Researcher: Which surface of the target does this nanobody cover?

Modeller: It covers a helix, the turn after it, a neighbouring strand and the N-terminus of a bacterial phosphoribosyl-AMP cyclohydrolase. All structures and binding outcomes here are computational estimates, and none has been measured.

Researcher: The target sequence is: MTLDFAKGNGLIPAIVQDADNGEVLMLGYMNEESLKKTLETGLATYWSRSRQELWCKGETSGHFQHVQEIRYDCDEDTLLVKVHQDGAACHTGHRSCFYRVLEEMEWKN

The starting nanobody is: QLQLVESGGGLVQAGGSMRLSCAASRNLFNFSMGWHRQAPGKQRELVAKINSRKTDYADSVKGRFTISRDNTKNTVYLQMNSLKVEDTAVYYCAADVSYFGLEYWGQGTQVTVSS

Folding the sequences together gives this model.
Amino acid sequence: MTLDFAKGNGLIPAIVQDADNGEVLMLGYMNEESLKKTLETGLATYWSRSRQELWCKGETSGHFQHVQEIRYDCDEDTLLVKVHQDGAACHTGHRSCFYRVLEEMEWKN
Amino acid sequence: QLQLVESGGGLVQAGGSMRLSCAASRNLFNFSMGWHRQAPGKQRELVAKINSRKTDYADSVKGRFTISRDNTKNTVYLQMNSLKVEDTAVYYCAADVSYFGLEYWGQGTQVTVSS
Repeated sequence: MTLDFAKGNGLIPAIVQDADNGEVLMLGYMNEESLKKTLETGLATYWSRSRQELWCKGETSGHFQHVQEIRYDCDEDTLLVKVHQDGAACHTGHRSCFYRVLEEMEWKN
Repeated sequence: QLQLVESGGGLVQAGGSMRLSCAASRNLFNFSMGWHRQAPGKQRELVAKINSRKTDYADSVKGRFTISRDNTKNTVYLQMNSLKVEDTAVYYCAADVSYFGLEYWGQGTQVTVSS
């Protein structure tokens, strides 16, 4: 396994996808420790840059992400994490964090 | 908690066939999985290994044993044909991710090949 953690200063972005319907649920970041924990438990675990700690999605909300498959891209610098998602992936309560559409923007002034 | 449970072992006559099963408690697609065996008084040895794209076999079993994986059942199989008395051993299922030093073992299942 030749993942390029160095490019992201120890972090690799993880695209999280619903394994059942293909919906992109969220983007998280993993370091080597959080990826190892993810493989050990089968539950998606991320690195929180703001809290400087591991973060297992669902520990507080019960909305765990049960990992089914992890792929990486051709540059070895991005993960695709396919999950069975319990409940909502977004802290706002939406199934996916990507529920807003970039259509019209109001300019200041 | 990851668990591996072997089944399918038992007594078989030389020349016979047997299929071992290893049921995992969850999907282990990202793991290398395999079978090892330990005969009385000998060290444990790799028999067969499978990951997402490749299989590998010990020379002593090539052409006789086939490893396969059913991801819908979280199960790995070892089909053993043309069995020999020398194949008598406890067979262990294993799963690993070598990069991280992750390694998990089942409890083993006895295979006895009688002449």

Numbering runs sequentially along each chain, without an antibody scheme. Could R26D boost the binder's affinity?

Modeller: No, it is predicted to reduce binding greatly. The binder's Arg26, in CDR1, hydrogen-bonds to the backbone of target Leu39 and Glu40 and rests against Thr41 and Gly42. With aspartate, no reliable pose emerges. A helix end exposes carbonyl oxygens, which probably welcome arginine's long, positive donor and repel a short acid. The start remains the incumbent, the best design so far, on which each mutant is built.

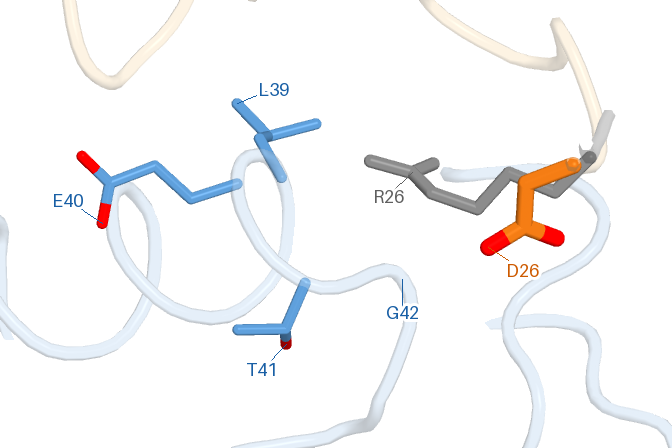
R26D is overlaid on the earlier pose, with the old side chain gray, the new one orange and target Leu39, Glu40, Thr41 and Gly42 blue. Here and below, any dashes link polar atoms that lie close in one sampled model; some don't hold up in repeat predictions, and the text doesn't count them.

Researcher: Weaker or stronger: the binder with N30S?

Modeller: Much stronger, by prediction, and it becomes the incumbent. In CDR1, Asn30 lies against target Leu39 and Ile70 and hydrogen-bonds to the Ile70 backbone, whereas serine only grazes them. Meanwhile, binder Phe29 leaves target Glu69 and gains Thr38, Leu39 and Gly42. The smaller neighbour may let that ring settle against the helix, outweighing the lost bond.

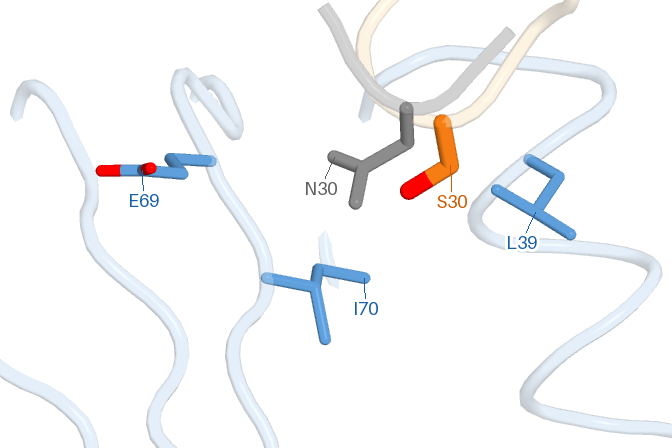
N30S is shown with target Leu39, Glu69 and Ile70.

Researcher: Should Y99L be considered a downgrade from the incumbent?

Modeller: Yes, a large predicted downgrade. Tyr99, in CDR3, leans on target Glu32 and hydrogen-bonds to it. The leucine mutant has no dependable pose, plausibly because it lacks both the ring and the hydroxyl that pairs with this acid.

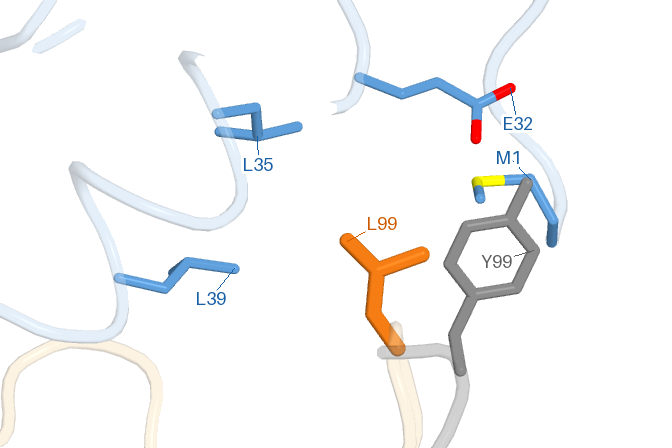
Y99L is shown with target Met1, Glu32, Leu35 and Leu39.

Researcher: Would R26Q/V97I/Y99K help or hurt the interaction?

Modeller: Hurt, severely, in the predictions, which cannot place this mutant with confidence. It replaces binder Arg26, now bonded to the target backbone from Leu39 to Thr41, and Tyr99, the partner of target Glu32. Binder Val97 only brushes target Leu39. Losing either hydrogen-bonding residue could be costly, but the effects cannot be separated.

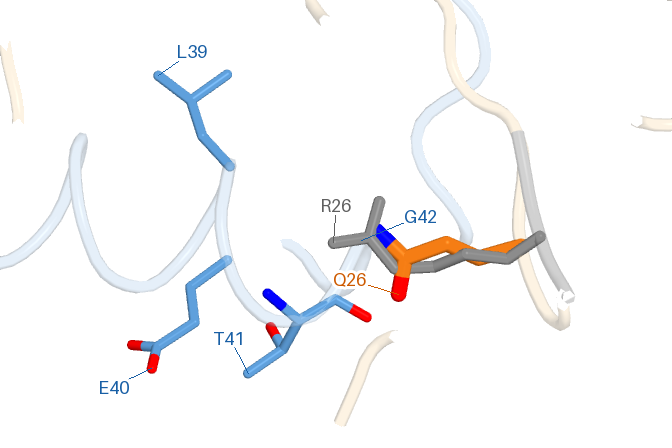
R26Q is shown with target Leu39, Glu40, Thr41 and Gly42.

Researcher: Could R53E/F100I/L102T boost binding?

Modeller: No, predicted binding falls sharply, with no trustworthy pose. In CDR3, Phe100 spans target Glu32, Leu35, Lys36 and Leu39, while Leu102 meets target Lys36 and Glu40. Smaller side chains probably cover this helix face poorly. Arg53, in CDR2, hardly reaches target Tyr72, though its charge reversal may also contribute.

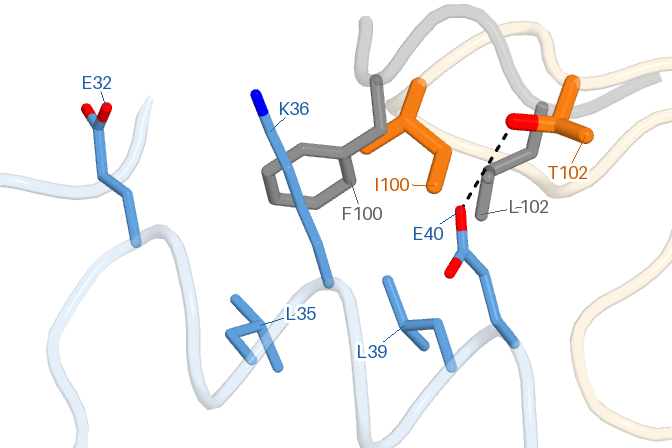
F100I and L102T are shown with target Glu32, Leu35, Lys36, Leu39 and Glu40.

Researcher: Weaker or stronger with L102E alone?

Modeller: Far weaker, as modelled, and without a settled pose. Binder Leu102 presumably lies along the carbon stems of target Lys36 and Glu40. Glutamate could in principle pair with the lysine, but it gives up nonpolar surface and risks repulsion from Glu40.

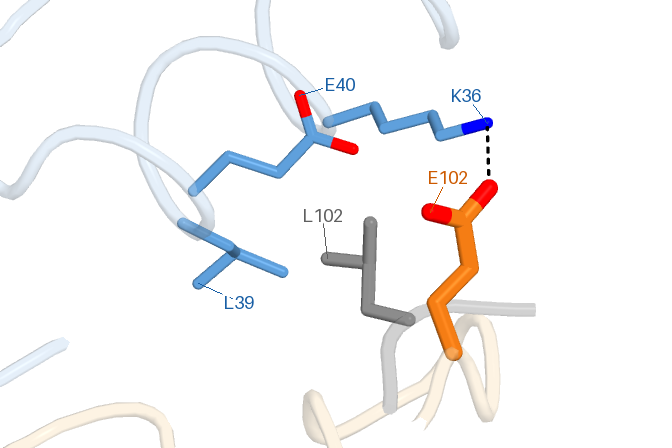
L102E is shown with target Lys36, Leu39 and Glu40.

Researcher: Is S30M a downgrade?

Modeller: Yes, a predicted downgrade. Where binder Ser30 skims target Leu39 and Ile70, methionine presses against Leu39, but binder Phe29 loses touch with target Gly42. The longer side chain may gain its contact at the neighbouring ring's expense.

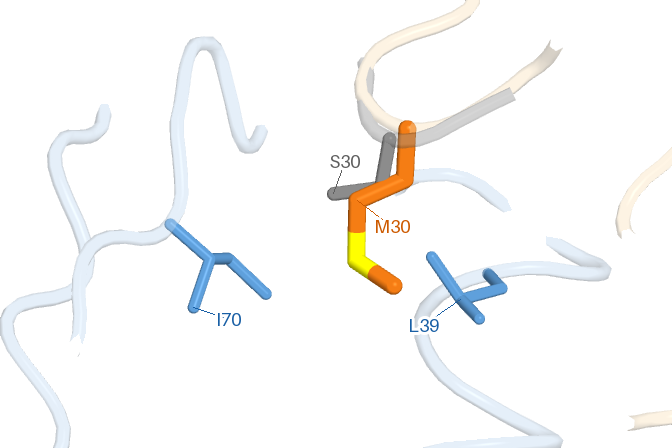
S30M is shown with target Leu39 and Ile70.

Researcher: Would R26E/F31G/F100W help or hurt?

Modeller: It is expected to hurt badly, and no convincing pose remains. On the binder, an acid replaces Arg26 at the target's helix end, glycine removes the Phe31 ring from target Leu39, and a bulkier ring replaces Phe100 along the helix. The acid echoes R26D, but this mutant cannot tell us whether glycine or tryptophan alone is tolerated.

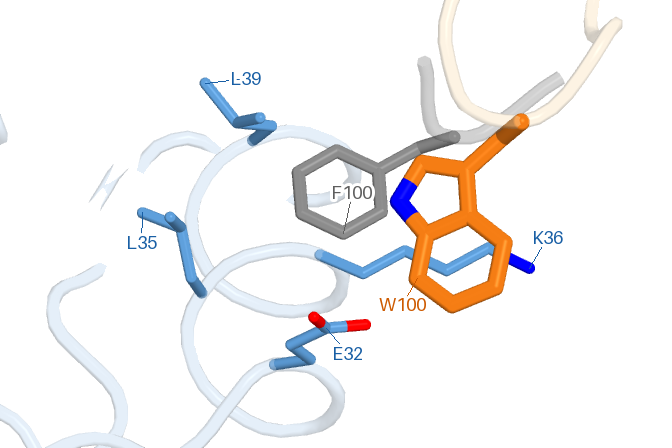
F100W is overlaid on the earlier pose, with target Glu32, Leu35, Lys36 and Leu39.

Researcher: Could F29Y raise the affinity?

Modeller: No, computed binding drops steeply. Binder Phe29 nestles between helix and strand, against target Thr38, Leu39, Gly42, Val67, Gln68 and Ile70. Tyrosine lies on target Glu69 instead, and the pose shifts. Binder Asn27 loses its hydrogen bond to target Gln68, and binder Phe31 leaves target Leu39. The niche apparently accommodates an added hydroxyl poorly.

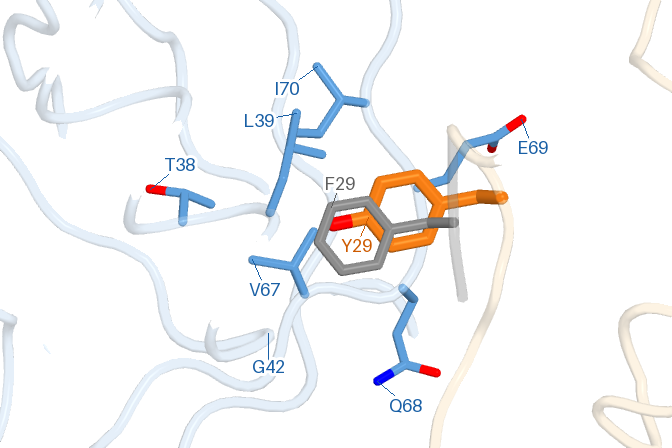
F29Y is shown with target Thr38, Leu39, Gly42 and Val67 through Ile70.

Researcher: And F29L: weaker or stronger?

Modeller: Weaker, by prediction. Leucine keeps target Leu39, Val67 and Gln68 but misses Thr38, Gly42 and Ile70. Binder Arg26 also stops resting on target Thr41, and binder Asn27 loses its bond to Gln68. Leucine seems greasy enough for the niche but too small to fill it.

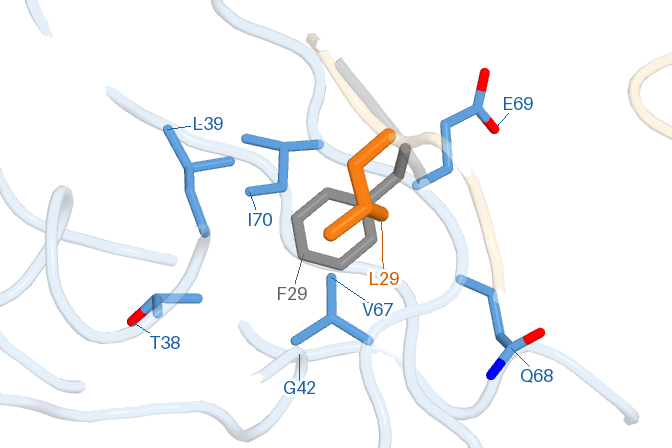
F29L is shown with target Thr38, Leu39, Gly42 and Val67 through Ile70.

Researcher: Should we count F29Q as a downgrade?

Modeller: Yes, a large one in the predictions. Like tyrosine, glutamine trades the niche for target Glu69, while the binder loses the Asn27 bond to target Gln68 and the Phe31 contact with target Leu39. Together, these mutants suggest that the niche prefers a wholly nonpolar side chain.

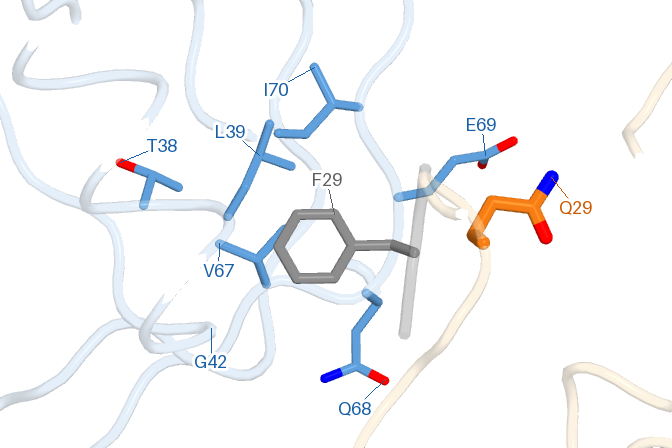
F29Q is shown with target Thr38, Leu39, Gly42 and Val67 through Ile70.

Researcher: Would L28V/S30N/V97F help or hurt?

Modeller: Help, as modelled, so all three pass into the new incumbent. Binder Phe97 reaches target Met1 and Leu39, where valine only brushes Leu39. The restored Asn30 bonds to the target's Ile70 backbone again, while binder Phe29 returns to target Glu69, giving up Thr38, Leu39 and Gly42. Binder position 28 has no lasting contact either way. The new ring may more than compensate for reversing N30S, but no mutant isolates it.

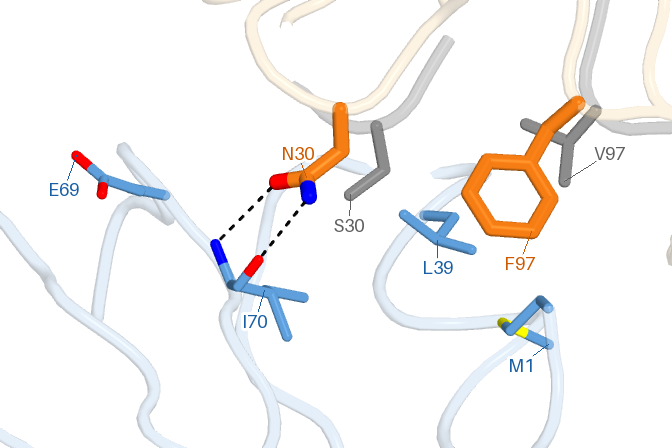
S30N and V97F are shown with target Met1, Leu39, Glu69 and Ile70.

Researcher: Could N30R boost binding?

Modeller: No, it is predicted to weaken binding greatly. Binder Asn30 sits against target Ile70 and bonds to its backbone, whereas the arginine mutant finds no reliable pose. Arginine is probably too long for this spot, despite the target's acidic Glu69 nearby.

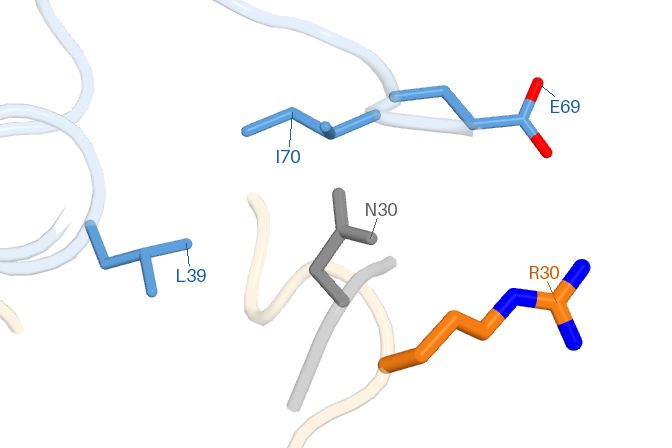
N30R is shown with target Leu39, Glu69 and Ile70.

Researcher: Weaker or stronger: the binder with R26S/F29H/L102H?

Modeller: Far weaker in the predictions, with no credible placement. Serine lacks the reach of binder Arg26 toward the helix end. More polar histidines replace binder Phe29, against target Glu69, and binder Leu102, now against target Leu39 and Glu40. Any of these could contribute.

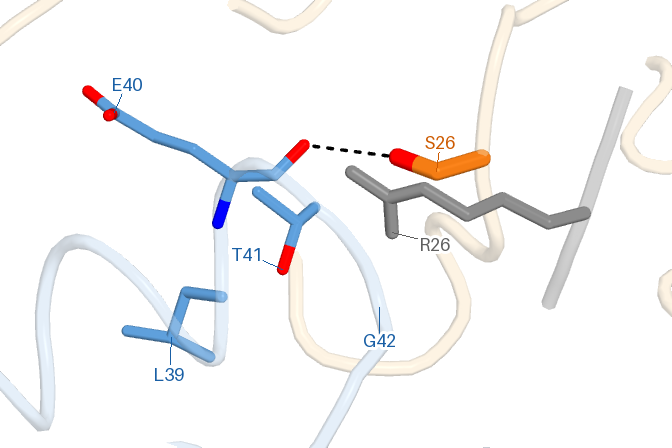
R26S is shown with target Leu39, Glu40, Thr41 and Gly42.

Researcher: Is K54G a downgrade from the incumbent?

Modeller: No, it is predicted to be essentially a lateral move, and it is not carried forward. Neither lysine nor glycine at this CDR2 position keeps contact with the target. Binder Asn27 gains a hydrogen bond to the target's Gln68 backbone, without evident benefit.

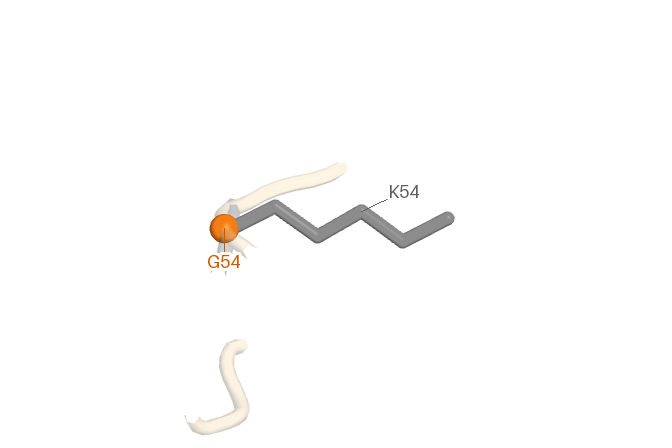
K54G is shown with no target residue close enough to draw.

Researcher: Would V28S/N30L/M33T help or hurt?

Modeller: It is expected to hurt. Binder Leu30 touches target Leu39, Glu69 and Ile70, but its side chain cannot make asparagine's hydrogen bond to the Ile70 backbone. That loss may matter, although binder positions 28 and 33, with no steady contact before or after, could affect the loop's shape.

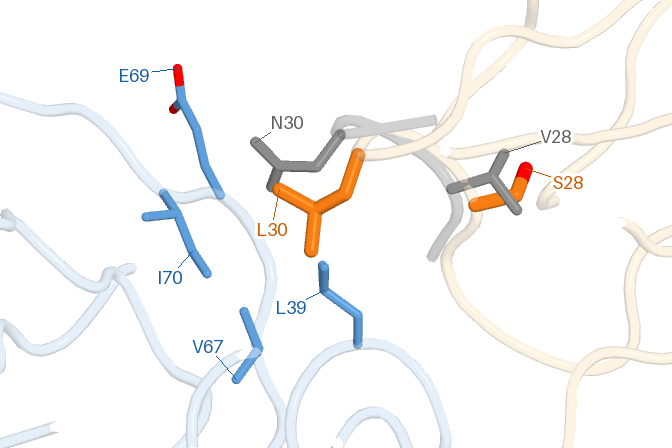
N30L and V28S are shown with target Leu39, Val67, Glu69 and Ile70.

Researcher: Could D96T boost the affinity?

Modeller: Yes, predicted binding improves, and this mutant becomes the incumbent. Neither aspartate nor threonine at this CDR3 position consistently touches the target, so the contacts do not explain the gain.

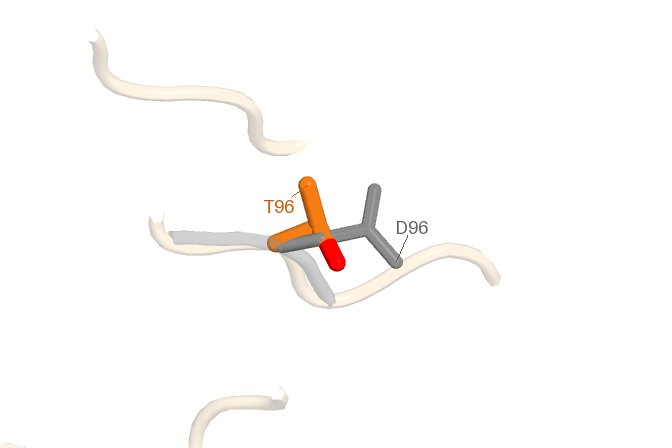
D96T is shown with no target residue close enough to draw.

Researcher: Which design ranks highest overall?

Modeller: The one carrying L28V/D96T/V97F relative to the start, with position 30 back at asparagine. Its predicted binding is far better than the start's, and its interface is modelled with confidence.

Its sequence is: QLQLVESGGGLVQAGGSMRLSCAASRNVFNFSMGWHRQAPGKQRELVAKINSRKTDYADSVKGRFTISRDNTKNTVYLQMNSLKVEDTAVYYCAATFSYFGLEYWGQGTQVTVSS

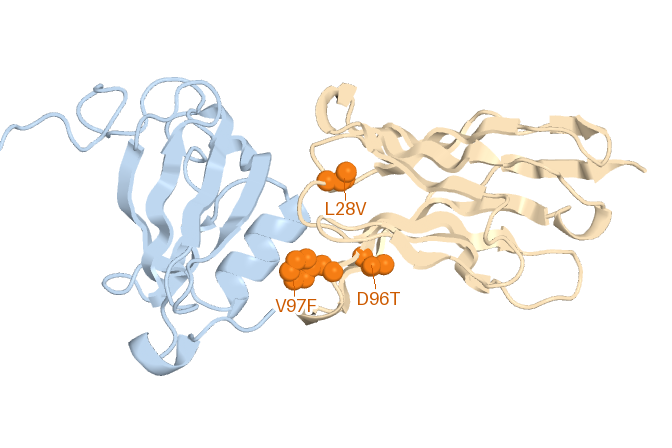
The whole final complex is shown with the target pale blue, the binder pale orange and side chains that differ from the start as orange spheres.

Researcher: What does this target want from a binder?

Modeller: The predictions favor nonpolar cover around target Leu39, supplied by binder Phe31, Phe97, Phe100 and Leu102, although the evidence for those rings comes from contacts and combined mutations. Around that patch they favor hydrogen-bond donors: binder Arg26 for the backbone at the target's helix end, and binder Tyr99 for target Glu32.

Binder positions 29 and 30 are best considered together. With Ser30, phenylalanine at 29 suits the niche between helix and strand better than any replacement tried. In the top design, that ring rests on target Glu69, while Asn30 bonds to the target's Ile70 backbone. Away from direct contact, threonine is favored over aspartate at binder position 96.

The predictions argue against acids at binder positions 26 and 102, leucine at 99, polar or smaller side chains at 29, and long ones such as methionine or arginine at 30.